# Swapping side chains on a nanobody against an ArsR family regulator

The starting design is a nanobody (VHH) modelled against the helices and C-terminal tail of its target, an ArsR family transcriptional regulator.

Target sequence: MLQTGDQTLPDDMRKAAQAAADVLRGLANDDRLLLMCQLTRGEACVAQLEERLGIHQPTLSQQLGVMRRLNLVATRREGKQIFYRIEDERVLSLLNTLYTLYCPQAEDE

Starting nanobody: QLQLVESGGGLVQAGGSMRLSCAASRNIEYFRLGWHRQAPGKQRELVAKILLHKIKYADSVKGRFTISRDNTKNTVYLQMNSLKVEDTAVYYCAAHQRVMDKTYWGQGTQVTVSS

Structure prediction before any mutation:
């Protein structure tokens, strides 16, 4: 006899919705989308992200902070530098979907 | 990550038909999918590719080959008709994840077209 009542499904669904909404809130910003797309190509430190994307302080630190608080990225310290990377495959899948739908395919690809 | 396994290759007489399949270990709907081939002594070349609804074929196979996919089975196909001896090659399945700029390859399947 199974105990998979309606109470279990609403609680699990509510937590899943909160987690998904956090990811969507984290991605709902132009600068953060650019930062996340850059990080799909490999980890990067703050100086590299600033140079590659032209997003300057204090905006860069603010956006990276949002991304970290919403668990879109993980960090590691190497000396005085902090490197950012994407670990969550669900986030990578969402970014690939957005990229595929919104970024035109290059003719030679 | 993503694993690709080709099947369906073998020996076929010129003028015949053959269908290749490539099973993916997970969803590939938003990947650029393709078939490439490499004949002895030649470089690997694109045969066909598909991204969403856009399809492109190499000139040498247009009208004879058809790429298609079944997203519910995570599978991409290559229907090869009117085969020529020149189509003899190892055929490779490819799936490219655009945001990471990363391509996954299968192990290849031999297609031999005899006269």
């Amino acid at each position: 006899m199974l105990q998979t009542g309606d109470q279990t499904l609403p609680d699990d669904m509510r937590k899943a919705a909160q987690a998904a909404a956090d990811v969507l809130r984290g991605l709902a910003n132009d600068d953060r989308l650019l930062l996340m797309c850059q990080l799909t190509r490999g980890e990067a430190c703050v100086a590299q992200l600033e140079e590659r994307l032209g997003i300057h302080q204090p905006t860069l630190s603010q956006q990276l902070g949002v991304m970290r608080r919403l668990n879109l990225v993980a960090t590691r310290r190497e000396g005085k530098q902090i490197f950012y990377r994407i670990e969550d495959e669900r986030v990578l899948s969402l970014l690939n979907t957005l990229y595929t739908l919104y970024c035109p395919q290059a003719e030679d690809e | 990550q993503l694993q690709l396994v080709e099947s369906g290759g073998g020996l076929v007489q010129a003028g015949g038909s053959m269908r290749l399949s490539c099973a993916a270990s997970r969803n590939i709907e938003y990947f650029r999918l393709g078939w490439h081939r490499q004949a002895p002594g030649k470089q690997r070349e694109l045969v066909a590719k598909i991204l969403l609804h856009k399809i492109k074929y190499a000139d040498s196979v247009k009208g004879r080959f058809t790429i298609s996919r079944d997203n519910t089975k995570n599978t991409v196909y290559l229907q090869m008709n009117s085969l020529k001896v020149e189509d003899t090659a190892v055929y490779y399945c490819a799936a490219h994840q655009r945001v990471m700029d990363k391509t996954y390859w299968g192990q290849g399947t031999q297609v031999t077209v005899s006269s």

Numbering runs sequentially along each chain, without an antibody scheme. The binder's CDR3 loop sets Q97, R98 and V99 against target N96, with V99 also packing against target T40, L95 and Y99. From CDR1, Y30 lies across target T97, T100 and L101, while binder R32, K49 and L51 reach the tail.

Every structure and outcome here comes from computation, with nothing measured at the bench. Each trial makes its swaps in the incumbent, the best binder so far.

## Trial 1: M100→N

Q: Binder M100, in CDR3, only grazes target T40 and R41. Is M100→N deleterious to binding?

A: No, it is predicted to be advantageous, and the variant becomes the incumbent. N100 packs against both residues, while binder Q97 gains contact with target L92, and binder V99 with target C37. The shorter, polar side chain may let the loop settle closer.

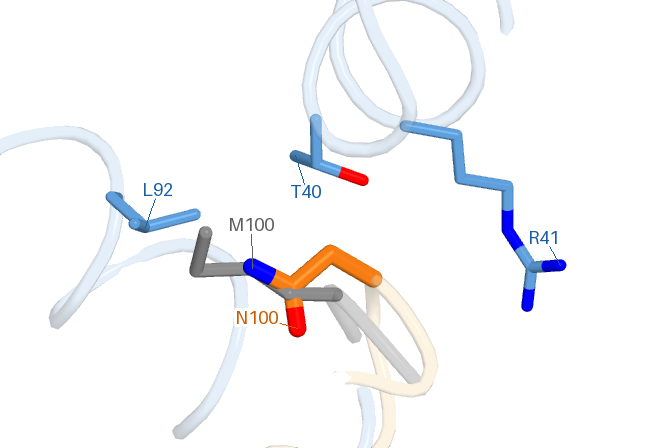
M100→N near target T40, R41 and L92, with the old side chain gray, the new one orange and target residues blue. These views use one predicted model apiece and draw its polar contacts as dashes; the description keeps to bonds found in a majority of the models.

## Trial 2: Y30→L + L51→F

Q: Binder Y30 covers target T97, T100 and L101, and its backbone hydrogen-bonds to target N96 and T100. L51, in CDR2, touches target Q105. Claim: the Y30→L + L51→F variant and the incumbent bind about equally. True or false?

A: False; predicted binding is far worse, and no reliable pose emerges. Losing the broad tyrosine ring or crowding position 51 could be responsible.

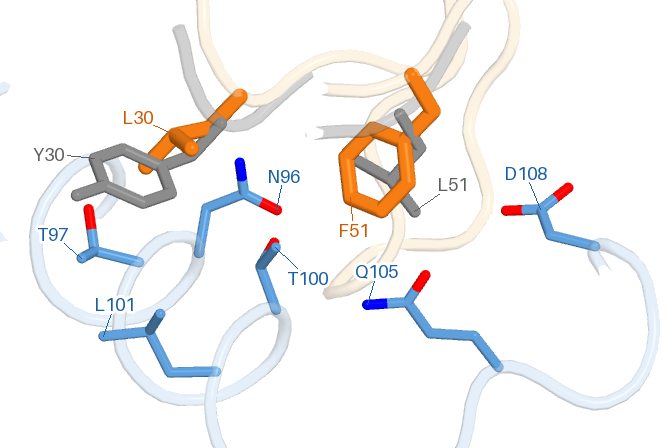
Y30→L + L51→F with target T97, T100, L101 and Q105.

## Trial 3: K56→H

Q: Binder K56, in CDR2, has no lasting contact with the target. Is it true, as my colleague thinks, that the K56→H variant binds more poorly than the incumbent?

A: No, predicted binding is comparable. Histidine finds no steady partner either, which probably explains the indifference. The incumbent keeps K56.

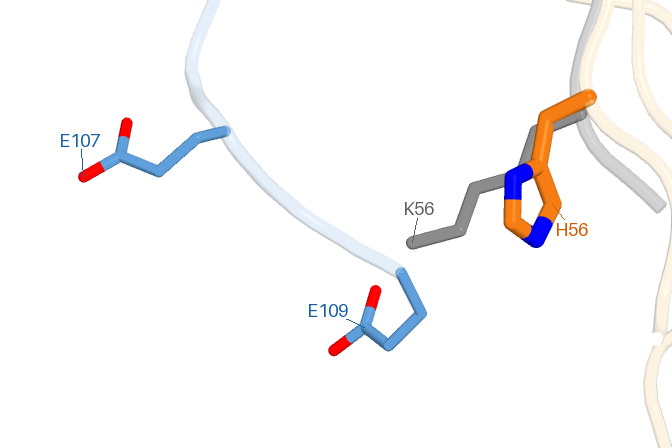
K56→H with target E107 and E109.

## Trial 4: K49→N

Q: In the incumbent, K49 of CDR2 just brushes target D108. Does K49→N weaken the interaction?

A: No, the modelled interaction is essentially unaffected, and the swap is not kept. N49 makes no steady contact, and binder R98 loses a hydrogen bond to the backbone of target C103. Neither lost contact seems to contribute much.

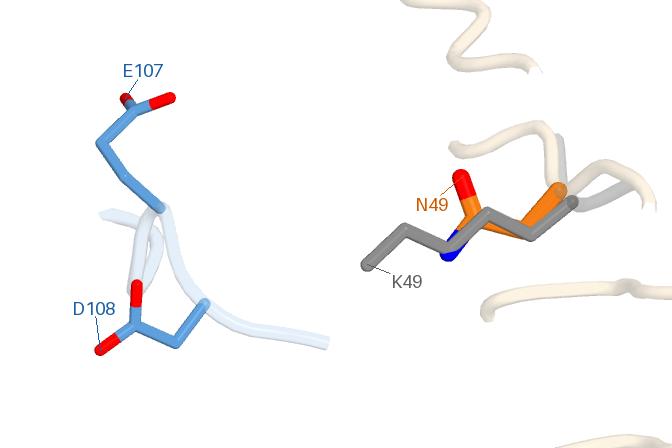
K49→N with target E107 and D108.

## Trial 5: R98→T

Q: Binder R98 lies against target Y99 and Q105 and hydrogen-bonds to the target backbone at C103 and P104. Its own backbone bonds to target N96. I'm curious: does R98→T leave the target more firmly bound?

A: No, less firmly, by prediction. Threonine keeps the backbone bond and Y99 contact and adds hydrogen bonds to target N96 and T100. However, the tail contacts vanish, as does binder V99's backbone bond to target R41. Arginine's reach appears to be worth more than the new bonds.

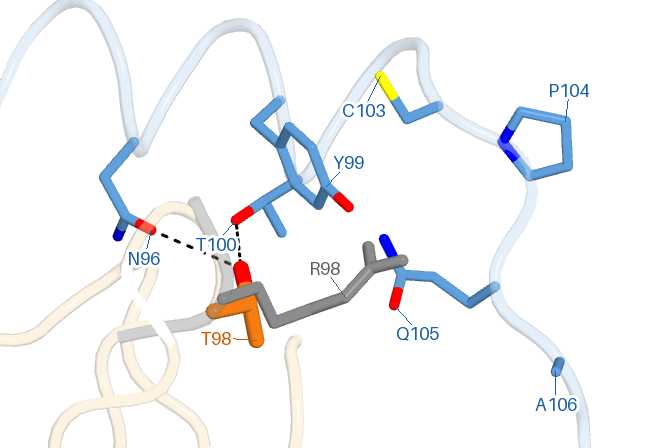
R98→T with target N96, Y99, T100, C103 and P104.

## Trial 6: Y30→P + R98→P

Q: Binder Y30 and R98 both hydrogen-bond to target N96 through their backbones. Is Y30→P + R98→P deleterious to binding?

A: Yes, severely so in the prediction, which yields no trustworthy pose. Proline lacks a backbone NH and restricts loop shape, so either swap could disrupt these bonds as well as removing a large contacting side chain.

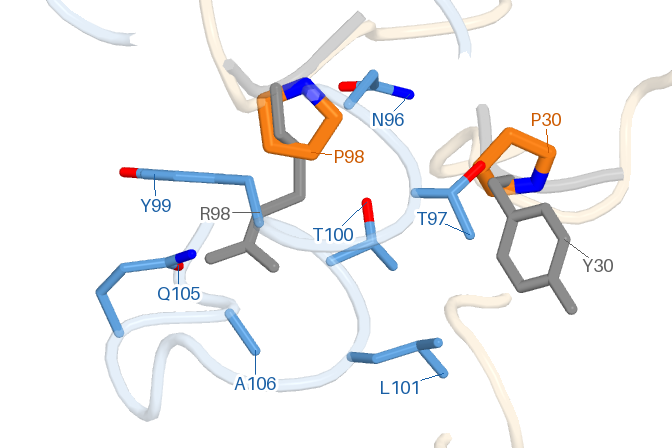
Y30→P + R98→P with target N96, Y99, T100 and L101.

## Trial 7: V99→K

Q: Binder V99 nestles among target C37, T40, L95, N96 and Y99, with backbone bonds to target T40, R41 and N96. Claim: the V99→K variant and the incumbent bind about equally. True or false?

A: False; the variant is predicted to bind far worse and cannot be placed with confidence. This largely nonpolar niche between helices probably cannot accommodate a long, charged lysine.

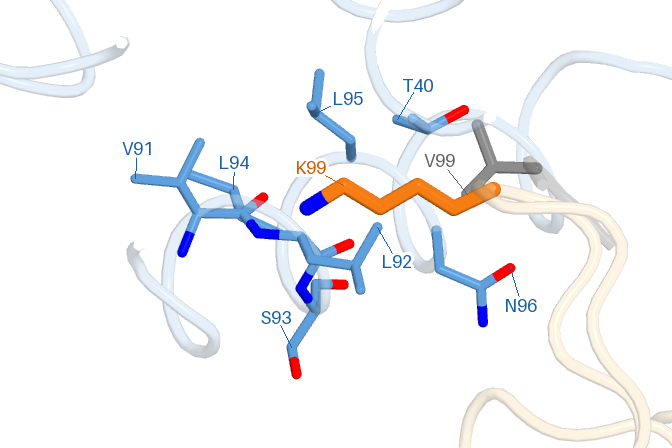
V99→K laid onto the earlier design's pose, with target T40, L92, L95 and N96.

## Trial 8: K56→I + N100→Y

Q: Binder K56 has no steady partner, while binder N100 rests on target T40 and R41. My colleague thinks the K56→I + N100→Y variant binds more poorly than the incumbent. What is your opinion?

A: The prediction sides with your colleague by a wide margin, leaving no dependable pose. The bulky tyrosine is the likelier cause because its position meets the target, but the pair does not isolate it.

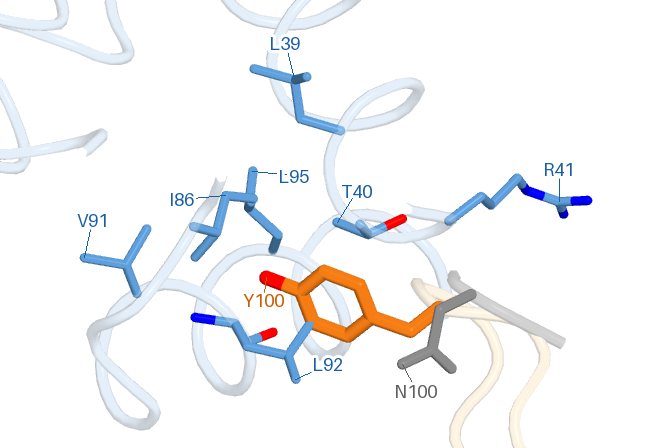
N100→Y laid onto the earlier design's pose, with target T40, R41 and L92.

## Trial 9: Q97→Y + R98→M

Q: Binder Q97 touches target L92 and N96, and binder R98 stretches from helix to tail. Does Q97→Y + R98→M weaken the interaction?

A: Yes, the computed interaction weakens. Tyrosine keeps glutamine's partners, and methionine holds target N96 and Y99 but loses the tail. Binder N100 gains a hydrogen bond to target T40's backbone, and binder D101 a salt bridge to target R41. Meanwhile, binder V99 loses its bond to target T40 and its packing against L95. The losses seem to outweigh the gains, though neither swap can be singled out.

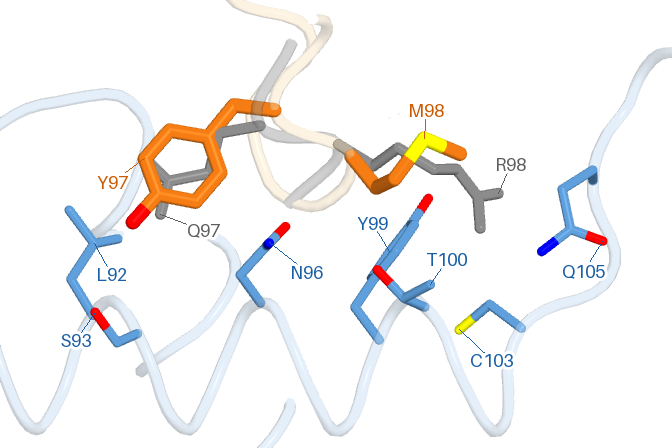
Q97→Y + R98→M with target L92, N96, Y99 and Q105.

## Trial 10: Y30→K + R32→P

Q: In CDR1, Y30 covers target T97, T100 and L101, and R32 forms a salt bridge with target D108. I'd appreciate your insight: does Y30→K + R32→P leave the target more firmly bound?

A: No, far less firmly in the model, with no convincing pose. Putting charge on the helix face, losing the salt bridge and distorting the backbone are all plausible causes.

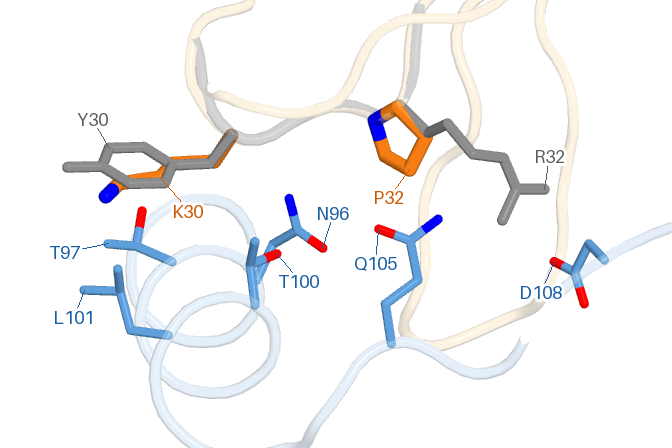
Y30→K + R32→P laid onto the earlier design's pose, with target T97, T100, L101 and D108.

## Trial 11: R26→Y + Y30→R

Q: Binder R26, in CDR1, pairs with target E89, and binder Y30 lies on the helix around target T100. Is R26→Y + Y30→R deleterious to binding?

A: Yes, it is predicted to be highly deleterious, and the pose is uncertain. Tyrosine cannot reproduce the salt bridge, and arginine may be a poor substitute for a ring against target L101.

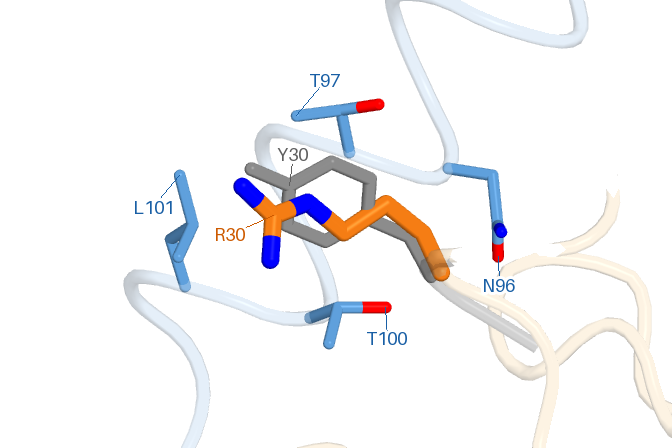
Y30→R with target N96, T97, T100 and L101.

## Trial 12: R26→I

Q: Binder R26 makes a salt bridge with target E89. Claim: the R26→I variant and the incumbent bind about equally. True or false?

A: True, as computed, and the incumbent stays. Isoleucine has no steady contact, binder R32 gains packing against target E109, and binder R98 loses its bond to target C103. The salt bridge looks dispensable, which casts suspicion on Y30→R in the previous trial.

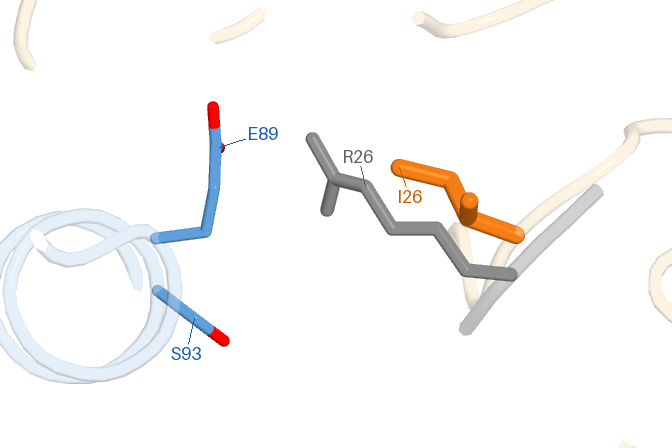
R26→I with target E89 and S93.

## Trial 13: L51→F + Q97→Y

Q: Binder L51 touches target Q105, and binder Q97 meets target L92 and N96. Is it true, as my colleague suspects, that the L51→F + Q97→Y variant binds more poorly than the incumbent?

A: Yes, predicted binding is far poorer, with no settled pose. An aromatic ring may be too bulky at either site. Both swaps appear in earlier losing pairs, so the blame cannot be assigned.

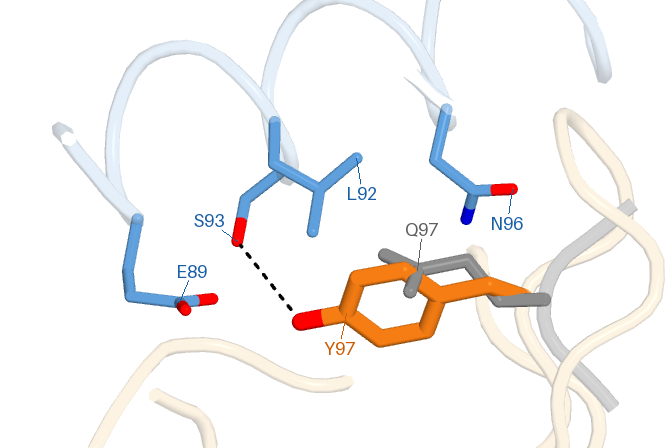
Q97→Y with target E89, L92, S93 and N96.

## Trial 14: Q97→V + N100→F

Q: Binder Q97 leans on target L92 and N96, and binder N100 on target T40 and R41. Does Q97→V + N100→F weaken the interaction?

A: Yes, the modelled interaction weakens greatly, and no clear pose remains. Two polar amides become hydrophobic side chains. The ring at position 100 may crowd the target, although valine could also contribute.

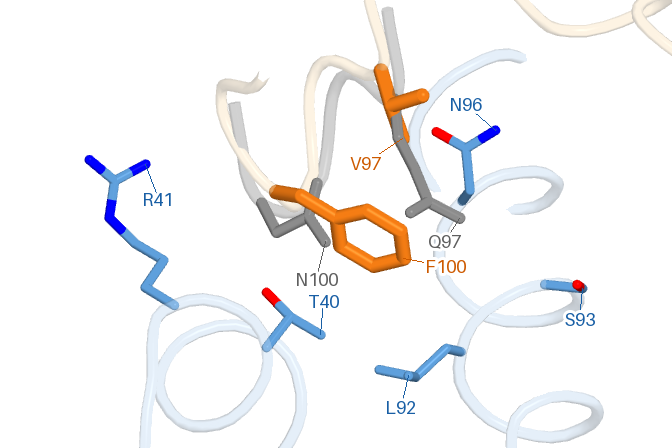
Q97→V + N100→F with target T40, R41, L92 and N96.

## Trial 15: Q97→E + D101→G

Q: In CDR3, Q97 contacts target L92 and N96, while D101 only skims target R41. I wonder, does Q97→E + D101→G leave the target more firmly bound?

A: Yes, more firmly by prediction, and both swaps join N100 in the new incumbent. E97 keeps the same partners and G101 still skims target R41, so these contacts do not explain the gain. Relocating a negative charge or giving the loop glycine's flexibility might help, but neither swap is tested alone.

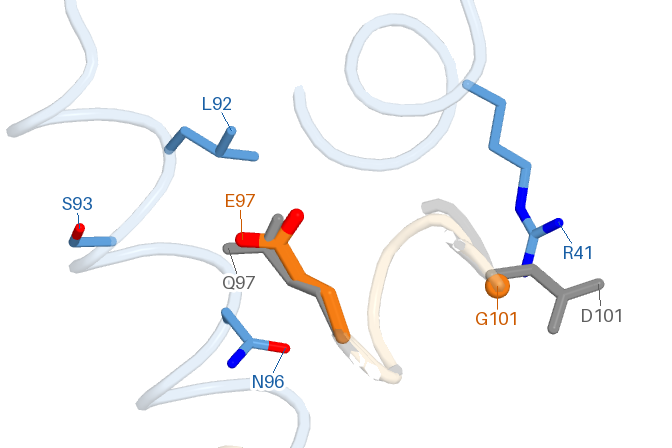
Q97→E + D101→G with target R41, L92, S93 and N96.

## Trial 16: N100→W

Q: Binder N100 still sits against target T40 and R41. Is N100→W deleterious to binding?

A: Yes, strongly so in the computation, which finds no credible pose. This lone swap supports the inference that aromatic bulk fits poorly here, as the tyrosine and phenylalanine variants suggest.

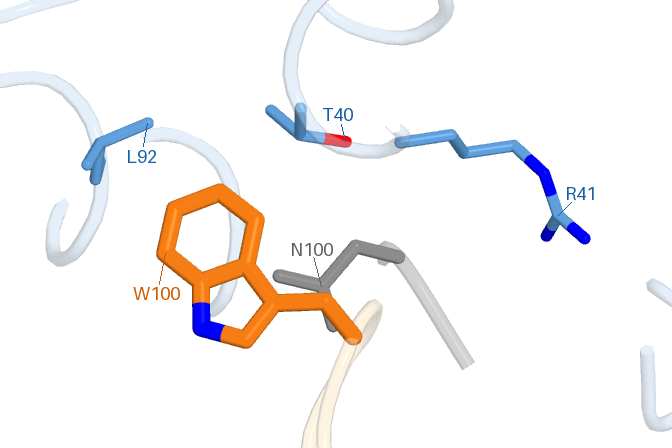
N100→W with target T40, R41 and L92.

## Trial 17: R32→Y + R98→F

Q: Binder R32 and R98 now both form salt bridges with target E109, and R98 also contacts target N96, Y99 and P104. Claim: the R32→Y + R98→F variant and the incumbent bind about equally. True or false?

A: False; expected binding is far worse, and the binder has no reliable placement. Neither ring supplies a positive charge, so the hold on the acidic tail is probably lost.

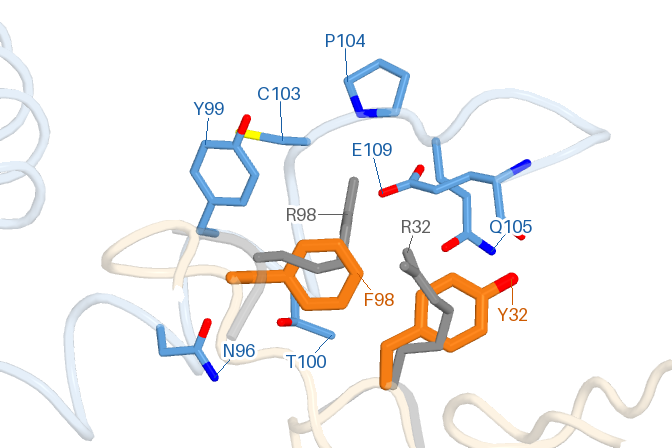
R32→Y + R98→F laid onto the earlier design's pose, with target Y99, P104 and E109.

## Trial 18: F31→L + R98→T

Q: Binder F31, in CDR1, hardly reaches target N96, while binder R98 links target N96 and Y99 to P104 and E109. My colleague expects the F31→L + R98→T variant to bind more poorly than the incumbent. Do you agree?

A: Yes, far more poorly, by prediction. L31 remains marginal. Threonine adds hydrogen bonds to target N96 and T100 and touches A106, and binder L51 meets target E107. Yet both salt bridges to target E109 disappear, along with the P104 bond and binder V99's backbone bonds to target T40 and R41. R98→T probably contributes, given its earlier showing alone, but F31→L may add to the damage.

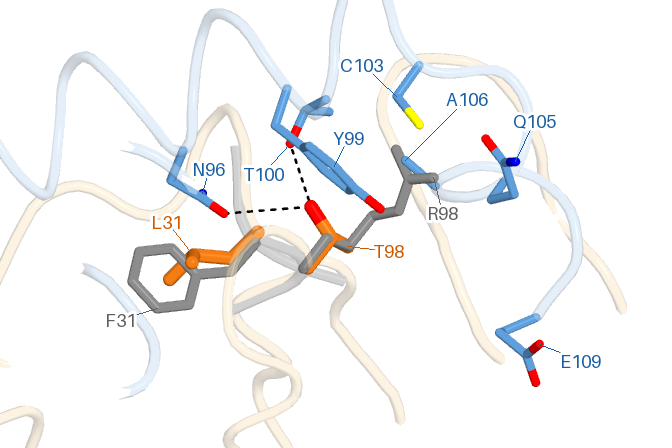
F31→L + R98→T with target N96, T100, A106 and E109.

## Trial 19: N100→Q

Q: Binder N100 packs against target T40 and R41. Does N100→Q weaken the interaction?

A: Yes, the predicted interaction weakens. Glutamine touches target T40 and hydrogen-bonds to its backbone but no longer packs against target R41, although binder R98 gains a backbone bond there. With the amide unchanged, the extra length is the likely problem.

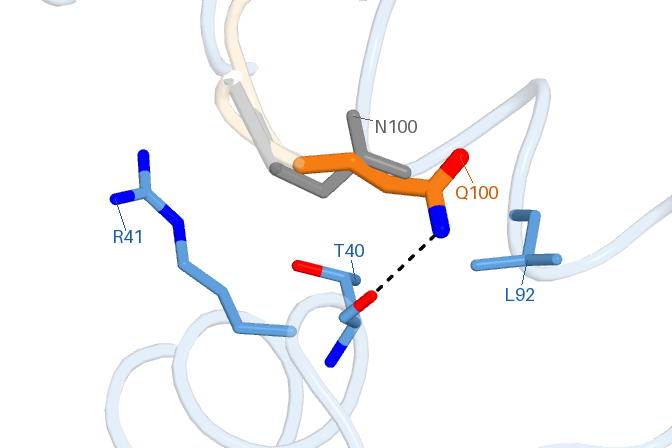
N100→Q with target T40, R41 and L92.

## The resulting design: Q97→E + M100→N + D101→G

The best design overall is the incumbent from trial 15. Its predicted binding is far better than the starting design's, and its interface is modelled with moderate confidence.

Final nanobody: QLQLVESGGGLVQAGGSMRLSCAASRNIEYFRLGWHRQAPGKQRELVAKILLHKIKYADSVKGRFTISRDNTKNTVYLQMNSLKVEDTAVYYCAAHERVNGKTYWGQGTQVTVSS

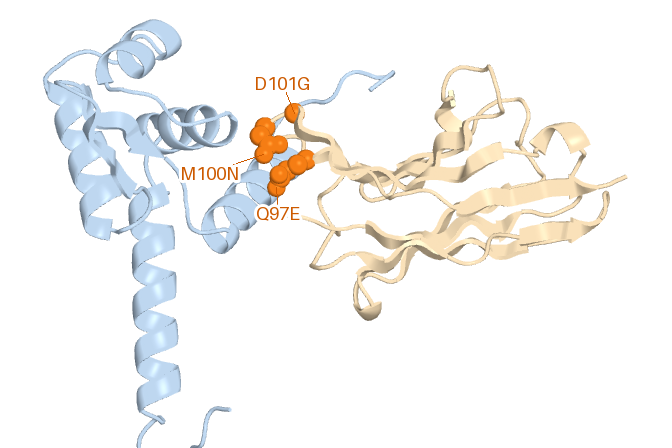
The whole final complex, with the target pale blue, the binder pale orange and side chains that differ from the start as orange spheres.

## What this target wants from a binder

The predictions favor a CDR3 that fits closely against the target's helices, with backbone hydrogen bonds to target T40, R41 and N96. On the binder, that means a compact, nonpolar valine at 99, a short, polar asparagine at 100, and a long, positive arginine at 98 that reaches the tail. Glutamate at 97 and glycine at 101 are favored as a pair.

In CDR1, the predictions favor keeping aromatic Y30 on the helix and positive R32 beside the acidic tail, though neither is swapped alone. Binder positions 26, 49 and 56 tolerate the single swaps tried.

The predictions argue against lysine at binder position 99, longer or aromatic side chains at 100, and replacing R98. More tentatively, they disfavor prolines at contacting positions and rings at 51 or 97. Several variants gain hydrogen bonds yet lose predicted affinity, so weigh each new contact against those it displaces.